The surface this binder covers is mostly one face of a helix, greasy along part of its length and studded with positive charge, with basic and aromatic loop residues beside it. It belongs to an SRPBCC domain-containing protein from Gammaproteobacteria. Every structure and every verdict here is inferred from a prediction model's view of the interface; nothing is measured.

Target: MAEILHQLFIKAPPNKIYQALTEQKGLASWWTRYVRTEALVNSIAEFTFNKGQVHLRMKILRLILNKAVVWHCLGGHPEWEDTQIYFELEPSGTGTIVHFAHRGWKRSTGILPQCSFDWARYLMSLRAYIEKGKGYPARD

Starting binder, 83 residues: SVIDEIAAEFAETPKQRAAARNLLDALDELEAIEDPNQIFQRALEIGAKYAKKHGIDEDEAFLIFAELYSNRDEVAERFRASQ

This is the structural model for those sequences.
């Protein structure tokens, strides 16, 4: 129904961004320090926030090398359940345009507005990690 | 000071901490905004202003500001406790 959409340019080739989206070290550097993932389609990636109080489980639906990463949200927050998160990488000049989407929200009035701000903030963290070597993952 | 303590927690270099002190003073501007898209845009503008003033990266200034904003209740409590 509703969706969060962001677009961000990162001065790096798609493979650097793809690695940051799929590898534990990358995800831990820009999103949350507490991540477990095997980077395999149909596997479950786990992300923990707020000293263990929030635990997100994502089924990896799609991995297209250097082009796309798609997660299906299995649980953690009721409004995230059965939503899908898309990262699509478009080469552009000297860098890459990241097309972000968080789709399948049943309503736009719950936590979606705060999540939209949070996703923008974490995408900026991703850019900082890739371009400057230091991300800003979630605080404990 | 409480301001200096908070700036040191959210920023590493002296220039980043100087920007963080300005960004702390600007938290009220973000808290007054209801639309989260306007919060993001305003935070980008304020971050860019203080990045330019103190000679730090704009993305870094925004990220410092966003962290202060996300922790705004804790920040406010620390100011109250210091009185």
């Amino acid at each position: 129904m509703a969706e969060i959409l962001h677009q961000l340019f990162i001065k790096a080739p798609p493979n650097k961004i793809y690695q940051a989206l799929t590898e534990q070290k990358g995800l831990a550097s820009w999103w949350t320090r507490y991540v477990r993932t095997e980077a395999l389609v149909n596997s479950i990636a786990e992300f923990t926030f707020n000293k263990g109080q929030v635990h997100l489980r994502m089924k990896i639906l799609r991995l297209i090398l250097n082009k796309a990463v798609v997660w299906h949200c299995l649980g953690g927050h009721p409004e995230w359940e059965d939503t899908q998160i898309y990262f699509e990488l478009e080469p552009s000049g000297t860098g890459t345009i990241v097309h972000f989407a968080h789709r399948g929200w049943k309503r736009s009035t719950g936590i979606l507005p705060q999540c939209s701000f949070d996703w923008a903030r974490y995408l900026m963290s991703l850019r900082a990690y890739i371009e400057k070597g230091k991300g800003y993952p979630a605080r404990d | 000071s409480v301001i200096d303590e908070i700036a040191a927690e959210f920023a590493e270099t002296p220039k980043q901490r100087a920007a963080a002190r300005n960004l702390l003073d600007a938290l009220d501007e973000l808290e007054a905004i209801e639309d989260p898209n306007q919060i993001f845009q305003r935070a980008l503008e304020i971050g860019a202003k203080y990045a330019k003033k103190h000679g730090i990266d704009e993305d870094e200034a925004f990220l410092i500001f966003a962290e202060l904003y996300s922790n705004r209740d804790e920040v406010a409590e620390r100011f109250r406790a210091s009185q």

On the target, F117, A120 and M124 supply the greasy patch. R121, R127 and K132 bring positive charge to the helix, and R33, K134 and R139 bring more from the loops, where Y136 also sits. The starting binder answers with hydrophobic side chains such as I39, F40, F62 and L63, and with acids: E12, D57, D59 and E67. Each mutant below is compared with the parent, the best design so far.

The first mutant carries two swaps, E12V and N71W. In the parent, the binder's loop residue E12 forms a salt bridge with the target's K134, while N71, on helix 4, only grazes R139. Tighter, looser, or the same predicted binding?

Looser, so the parent stays. Neither V12 nor W71 keeps a steady target contact. Valine has no charge to offer K134, which probably costs something, but the pair can't be split.

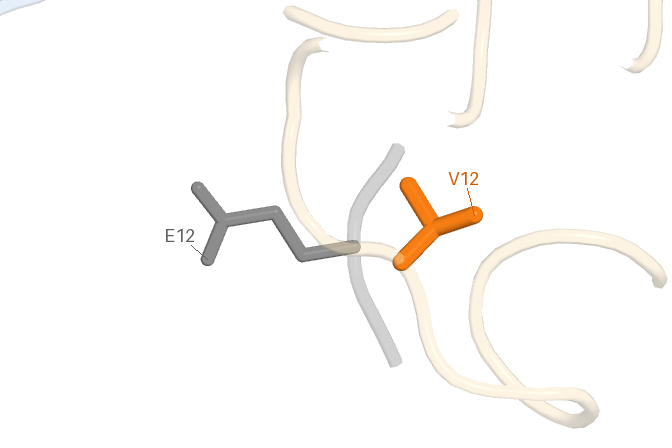
Close-up of E12V, with the old side chain gray, the new one orange and target residues blue; no target residue is close enough to be drawn. Here and below, any dashes link polar atoms that lie close in one sampled model; the text counts only contacts that most of the models share.

Next comes D59N. D59, on the binder's helix 4, packs against M124 and forms a salt bridge with R127, though it also sits near the like-charged E131. How would you expect this mutant's affinity to compare with the parent's?

It is predicted to fall short, and the parent stays. N59 makes only slight contact with M124, R127 and K132. Asparagine is nearly the same size but uncharged, so the lost attraction to R127 is the likely reason.

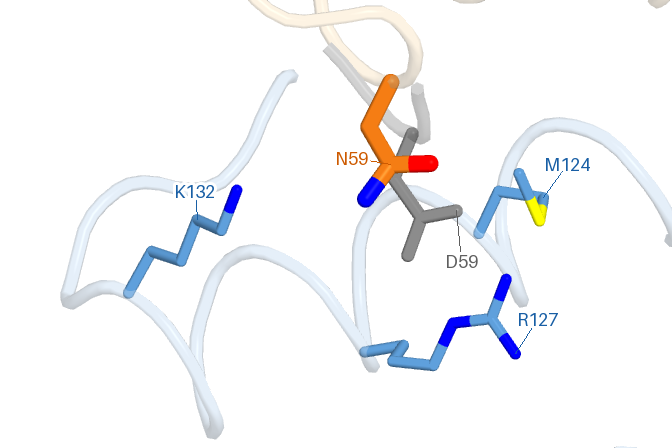
Close-up of D59N with the target's M124, R127 and K132.

Now A26Q, on the binder's helix 2, where the alanine has no steady contact with the target. Does this swap hurt the predicted binding?

No, it helps, and the mutant becomes the new parent. Yet Q26 doesn't touch the target steadily either, so the contacts leave the gain unexplained.

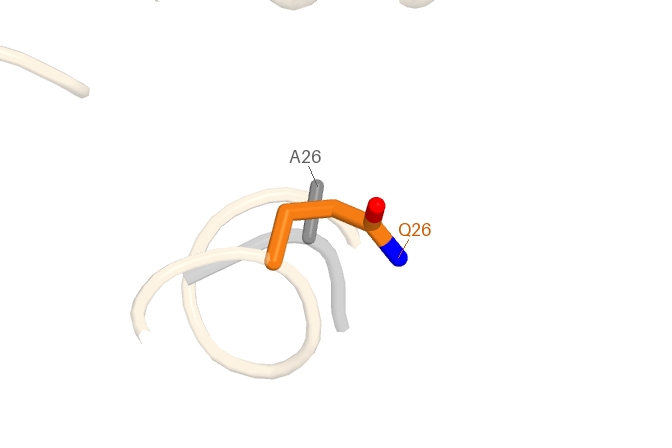
Close-up of A26Q; no target residue is close enough to be drawn.

Two swaps on helix 4 follow: D59E and E74D. D59 packs on M124 and pairs with R127; E74 forms a salt bridge with R139. Both swaps keep the negative charge and change only the side chain's length. Is the mutant a stronger predicted binder than the parent, or a weaker one?

A weaker one, so the parent stays. E59 keeps M124 and R127 and adds A128 and a salt bridge with K132, but it now lies close to E131. D74 loses R139, perhaps because aspartate is shorter. Which swap costs more is unknown.

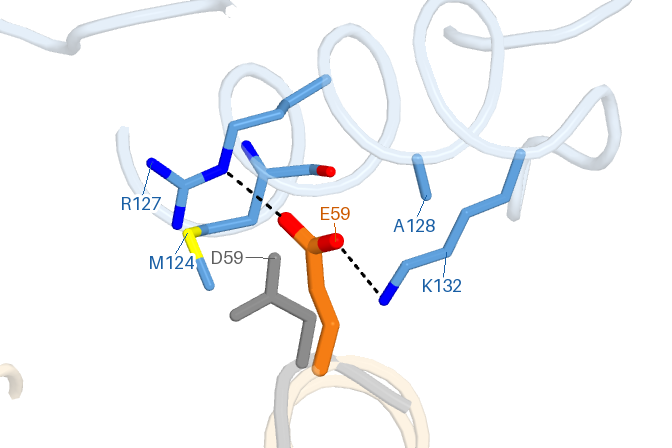
Close-up of D59E with the target's M124, R127, A128 and K132.

E74D returns, this time with E67Q. In the parent, E67 forms a salt bridge with R121 and packs on R139, and E74 pairs with R139. Does this combination weaken the predicted binding?

Yes, and the parent is kept. Q67 turns to Y136 and hydrogen-bonds to the backbone of P137, while D74 again has no steady contact. Two salt bridges to arginines are gone, a plausible cause, though the blame can't be divided.

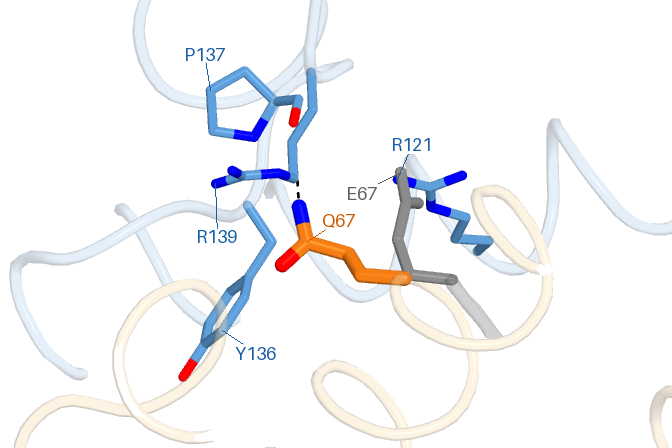
Close-up of E67Q with the target's R121, Y136, P137 and R139.

F10 sits in a loop of the binder and packs on R139. The swap F10Y keeps the aromatic ring and adds a hydroxyl. How does it alter the predicted interaction?

It leaves it essentially unaltered, and the parent stays. Y10 still packs on R139. The ring seems to be what matters here, with the hydroxyl adding no contact of its own.

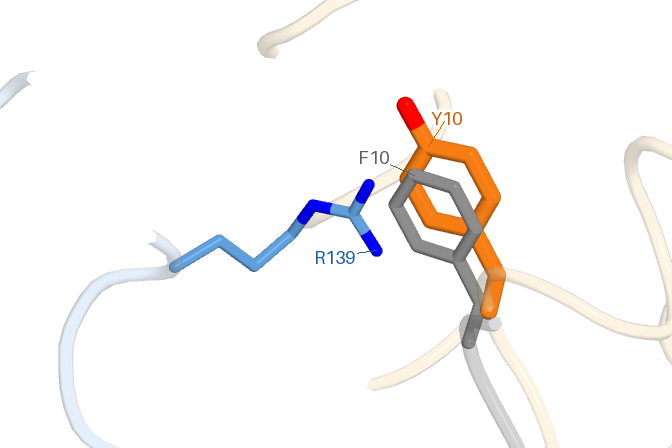
Close-up of F10Y with the target's R139.

Back to position 67, now alone: E67L. The glutamate's salt bridge with R121 and its packing on R139 are both at stake. What is your verdict on the predicted binding: tighter, looser, or the same?

Looser, by a wide margin, and the parent stays. L67 makes only marginal contact with R121 and R139. Leucine can't pair with either arginine's charge, which likely explains much of the loss.

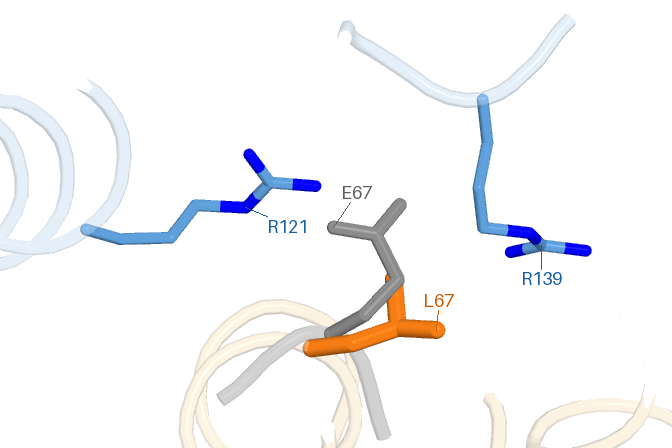
Close-up of E67L with the target's R121 and R139.

On helix 3, the binder's N37 lightly touches S116. N37D changes little in size but adds a negative charge. How does the mutant compare with the parent in predicted affinity?

It falls short, and the parent is kept. D37 has no steady contact, and elsewhere F10 lets go of R139 and F40 of F117. Those losses fit the result, but the contacts don't show why this swap would cause them.

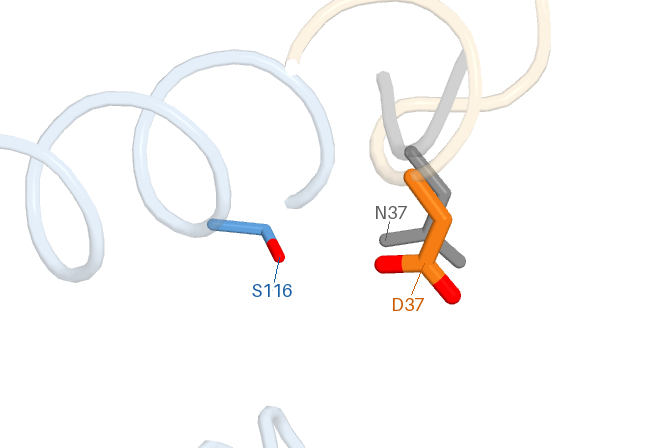
Close-up of N37D with the target's S116.

Y69, on helix 4, packs its ring on the target's F117. Y69V puts a small, branched hydrophobic side chain there instead. Does that hurt the predicted binding?

Yes, it does, and the parent stays. V69 still packs on F117, so the contact survives in name. Valine is smaller and has no ring, so it probably covers less of that phenylalanine.

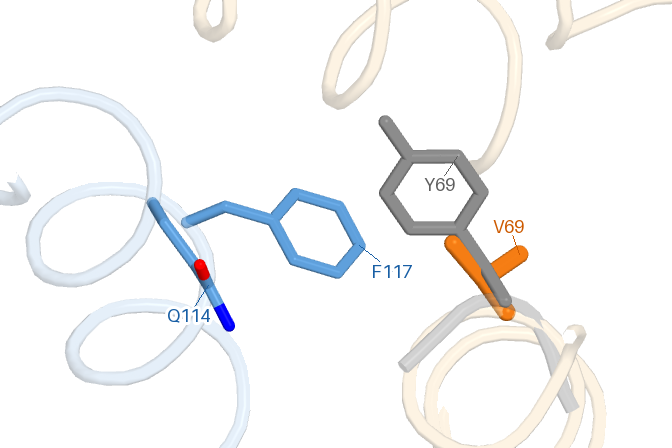
Close-up of Y69V with the target's Q114 and F117.

Two swaps arrive together: I39T on helix 3 and E60T on helix 4. I39 packs on F117, and E60 hydrogen-bonds to Y136. Which describes this mutant better, a stronger predicted binder than the parent or a weaker one?

A stronger one, and it becomes the new parent. T39 still packs on F117 and T60 still bonds to Y136. Around them, F10 moves from R139 to R121, and A43 takes up packing on F117 as F40 leaves it. Threonine evidently suffices for both contacts, but neither swap can claim the gain.

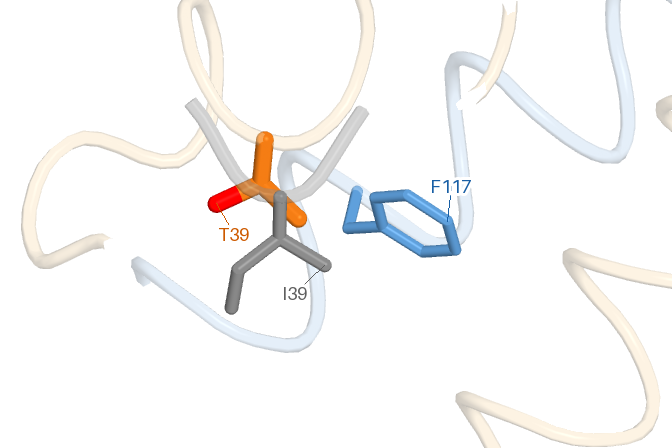
Close-up of I39T with the target's F117.

D59W replaces a small acid with the largest aromatic side chain. In the new parent, D59 still packs on M124 and pairs with R127, with E131 nearby. Does the swap weaken the predicted binding?

Yes, so the parent stays. W59 gains plenty of packing, on M124, S125, A128 and Y136. But the R127 salt bridge goes, and so do those from E12 to K134 and from D57 to K132. More surface apparently doesn't repay the lost charge pairing.

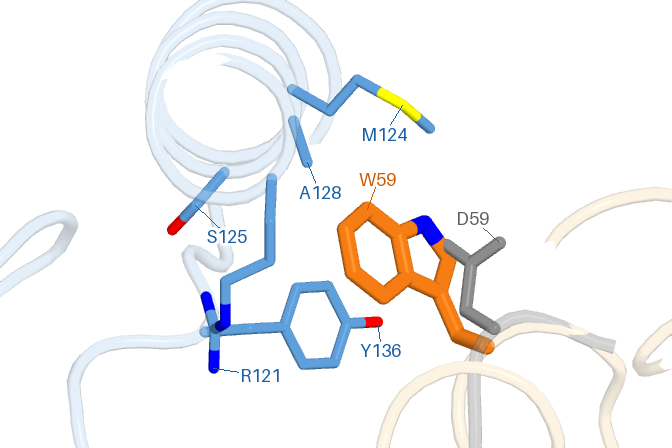
Close-up of D59W with the target's R121, M124, S125, A128 and Y136.

The same aspartate now becomes an arginine: D59R. Where the parent sets a negative charge beside R127, this mutant sets a positive one. How does that alter the predicted interaction?

It is greatly diminished, and the parent stays. The model no longer settles on a trustworthy placement for the complex, so the new contacts can't be read. Repulsion between like charges is the likely culprit.

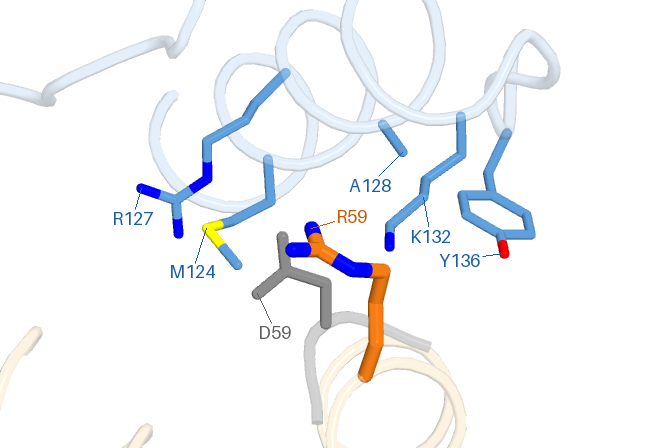
Close-up of D59R with the target's M124, R127, A128, K132 and Y136.

Another charge reversal, D57K, comes with a milder swap, E5D. D57 lies in a loop and both packs on and pairs with K132; E5, on helix 1, just brushes R139. Is the predicted binding tighter, looser, or the same?

Much looser, and the parent is kept. Again the model can't place the complex with confidence. A lysine facing K132 would be expected to repel it, though E5D's share is unknown.

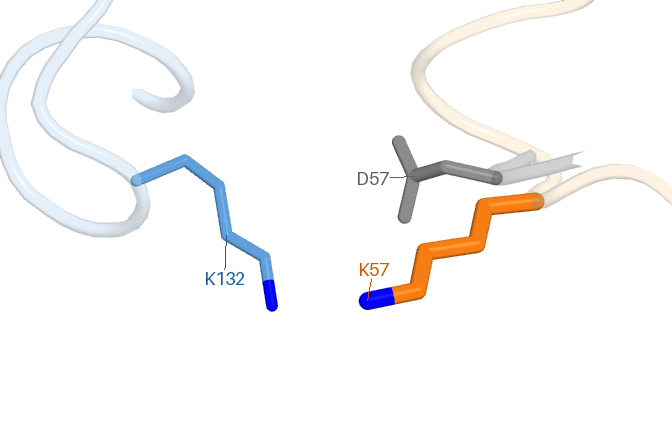
Close-up of D57K with the target's K132.

P36, on helix 3, packs on P113 and S116. P36L trades a compact, rigid side chain for a longer, flexible one that is just as greasy. How does this mutant's predicted affinity compare with the parent's?

It falls far short, so the parent stays. L36 keeps P113 but loses S116. Farther off, E9 swaps R33 for R139, and F10 leaves R121 and Y136 for R139. The binder seems to sit differently, perhaps because leucine's shape fits less well here.

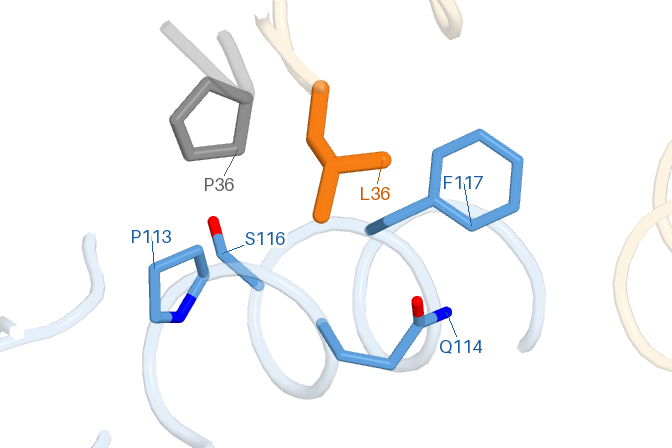
Close-up of P36L with the target's P113, Q114, S116 and F117.

F40, also on helix 3, packs on A120 and M124. F40V removes the ring and leaves a much smaller hydrophobic side chain. Does this hurt the predicted binding?

No, it helps, and the mutant becomes the new parent. V40 packs on F117 and A120, giving up M124. A slimmer side chain may simply fit better against this part of the helix.

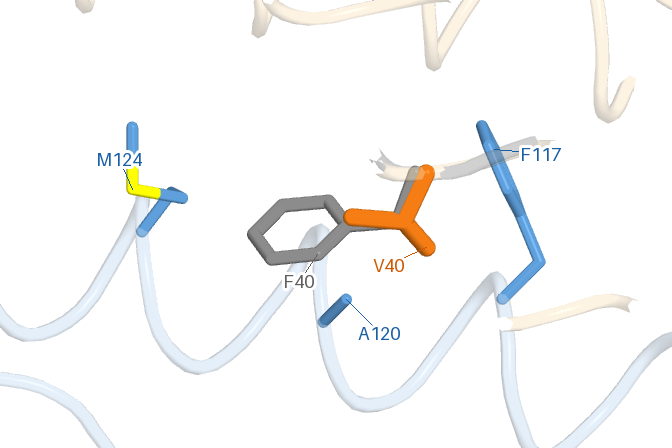
Close-up of F40V with the target's F117, A120 and M124.

V40F puts that phenylalanine back, joined by Q41L. V40 packs on F117 and A120, while Q41 has no steady contact with the target. Is this mutant a stronger predicted binder than the parent, or a weaker one?

A weaker one, by a large margin; the parent stays. F40 packs on the same two residues and L41 touches nothing steadily, but E9 again leaves R33, and F10 leaves R121 and Y136. The result agrees with valine being preferred at 40, though Q41L may add to the damage.

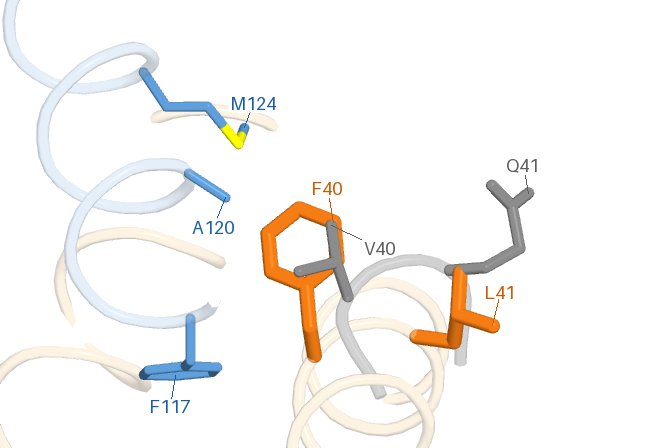
Close-up of V40F and Q41L with the target's F117, A120 and M124.

Finally, E67Q meets N71D. In the parent, E67 forms salt bridges with both R121 and R139, and N71 hydrogen-bonds to R139. One swap removes a negative charge and the other adds one nearby. Does the pair weaken the predicted binding?

Yes, severely, and the parent is kept. D71 does form a salt bridge with R139, but Q67 only packs on R121, and E9 and F10 lose their contacts with R33, R121 and Y136. The new charge at 71 doesn't appear to make up for the one lost at 67.

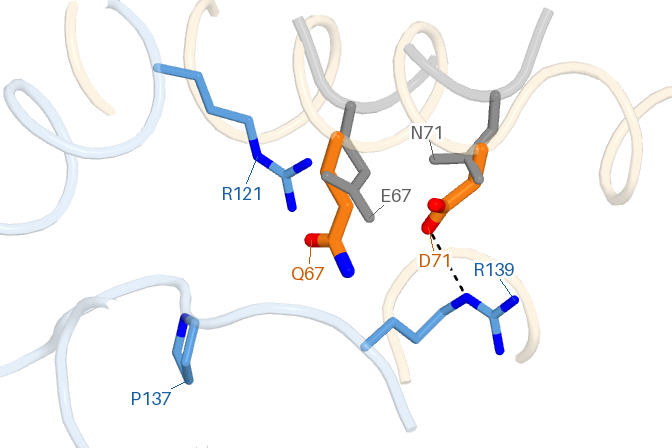
Close-up of E67Q and N71D with the target's R121, P137 and R139.

The overall best is therefore the parent that came from F40V, which carries A26Q, I39T, E60T and F40V. It is predicted to bind far better than the starting design.

Final design: SVIDEIAAEFAETPKQRAAARNLLDQLDELEAIEDPNQTVQRALEIGAKYAKKHGIDEDTAFLIFAELYSNRDEVAERFRASQ

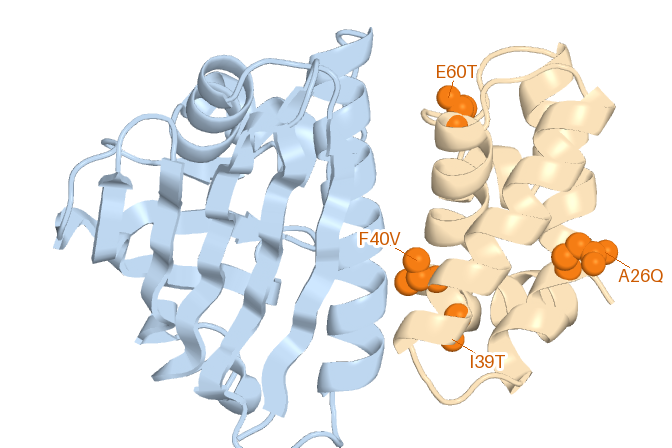
The whole final complex, target pale blue and binder pale orange, with the side chains that differ from the start as orange spheres.

What does this target want from a binder? Above all, the predictions favor acids facing its arginines and lysines. Position 59 is the best tested: aspartate beside R127 outdoes asparagine, tryptophan and, most clearly, arginine, while glutamate was tried only alongside E74D. Position 67 wants glutamate for R121 and R139; leucine does badly there, and glutamine does poorly in both pairings. Acids at 12, 57 and 74 also look worth keeping, though each was changed only together with another residue.

The greasy patch asks for fit more than bulk. Against F117, the predictions favor tyrosine at 69 and valine at 40, and they accept threonine at 39. Proline suits position 36, beside P113 and S116. At position 10 an aromatic ring works, with or without a hydroxyl.

What to avoid is a positive charge facing R127 or, probably, K132, and a new negative charge at 37. It also pays to watch E9 and F10: in three of the much weaker mutants, they lose their holds on R33, R121 and Y136. And A26Q is a reminder that a swap can help the prediction without touching the target at all.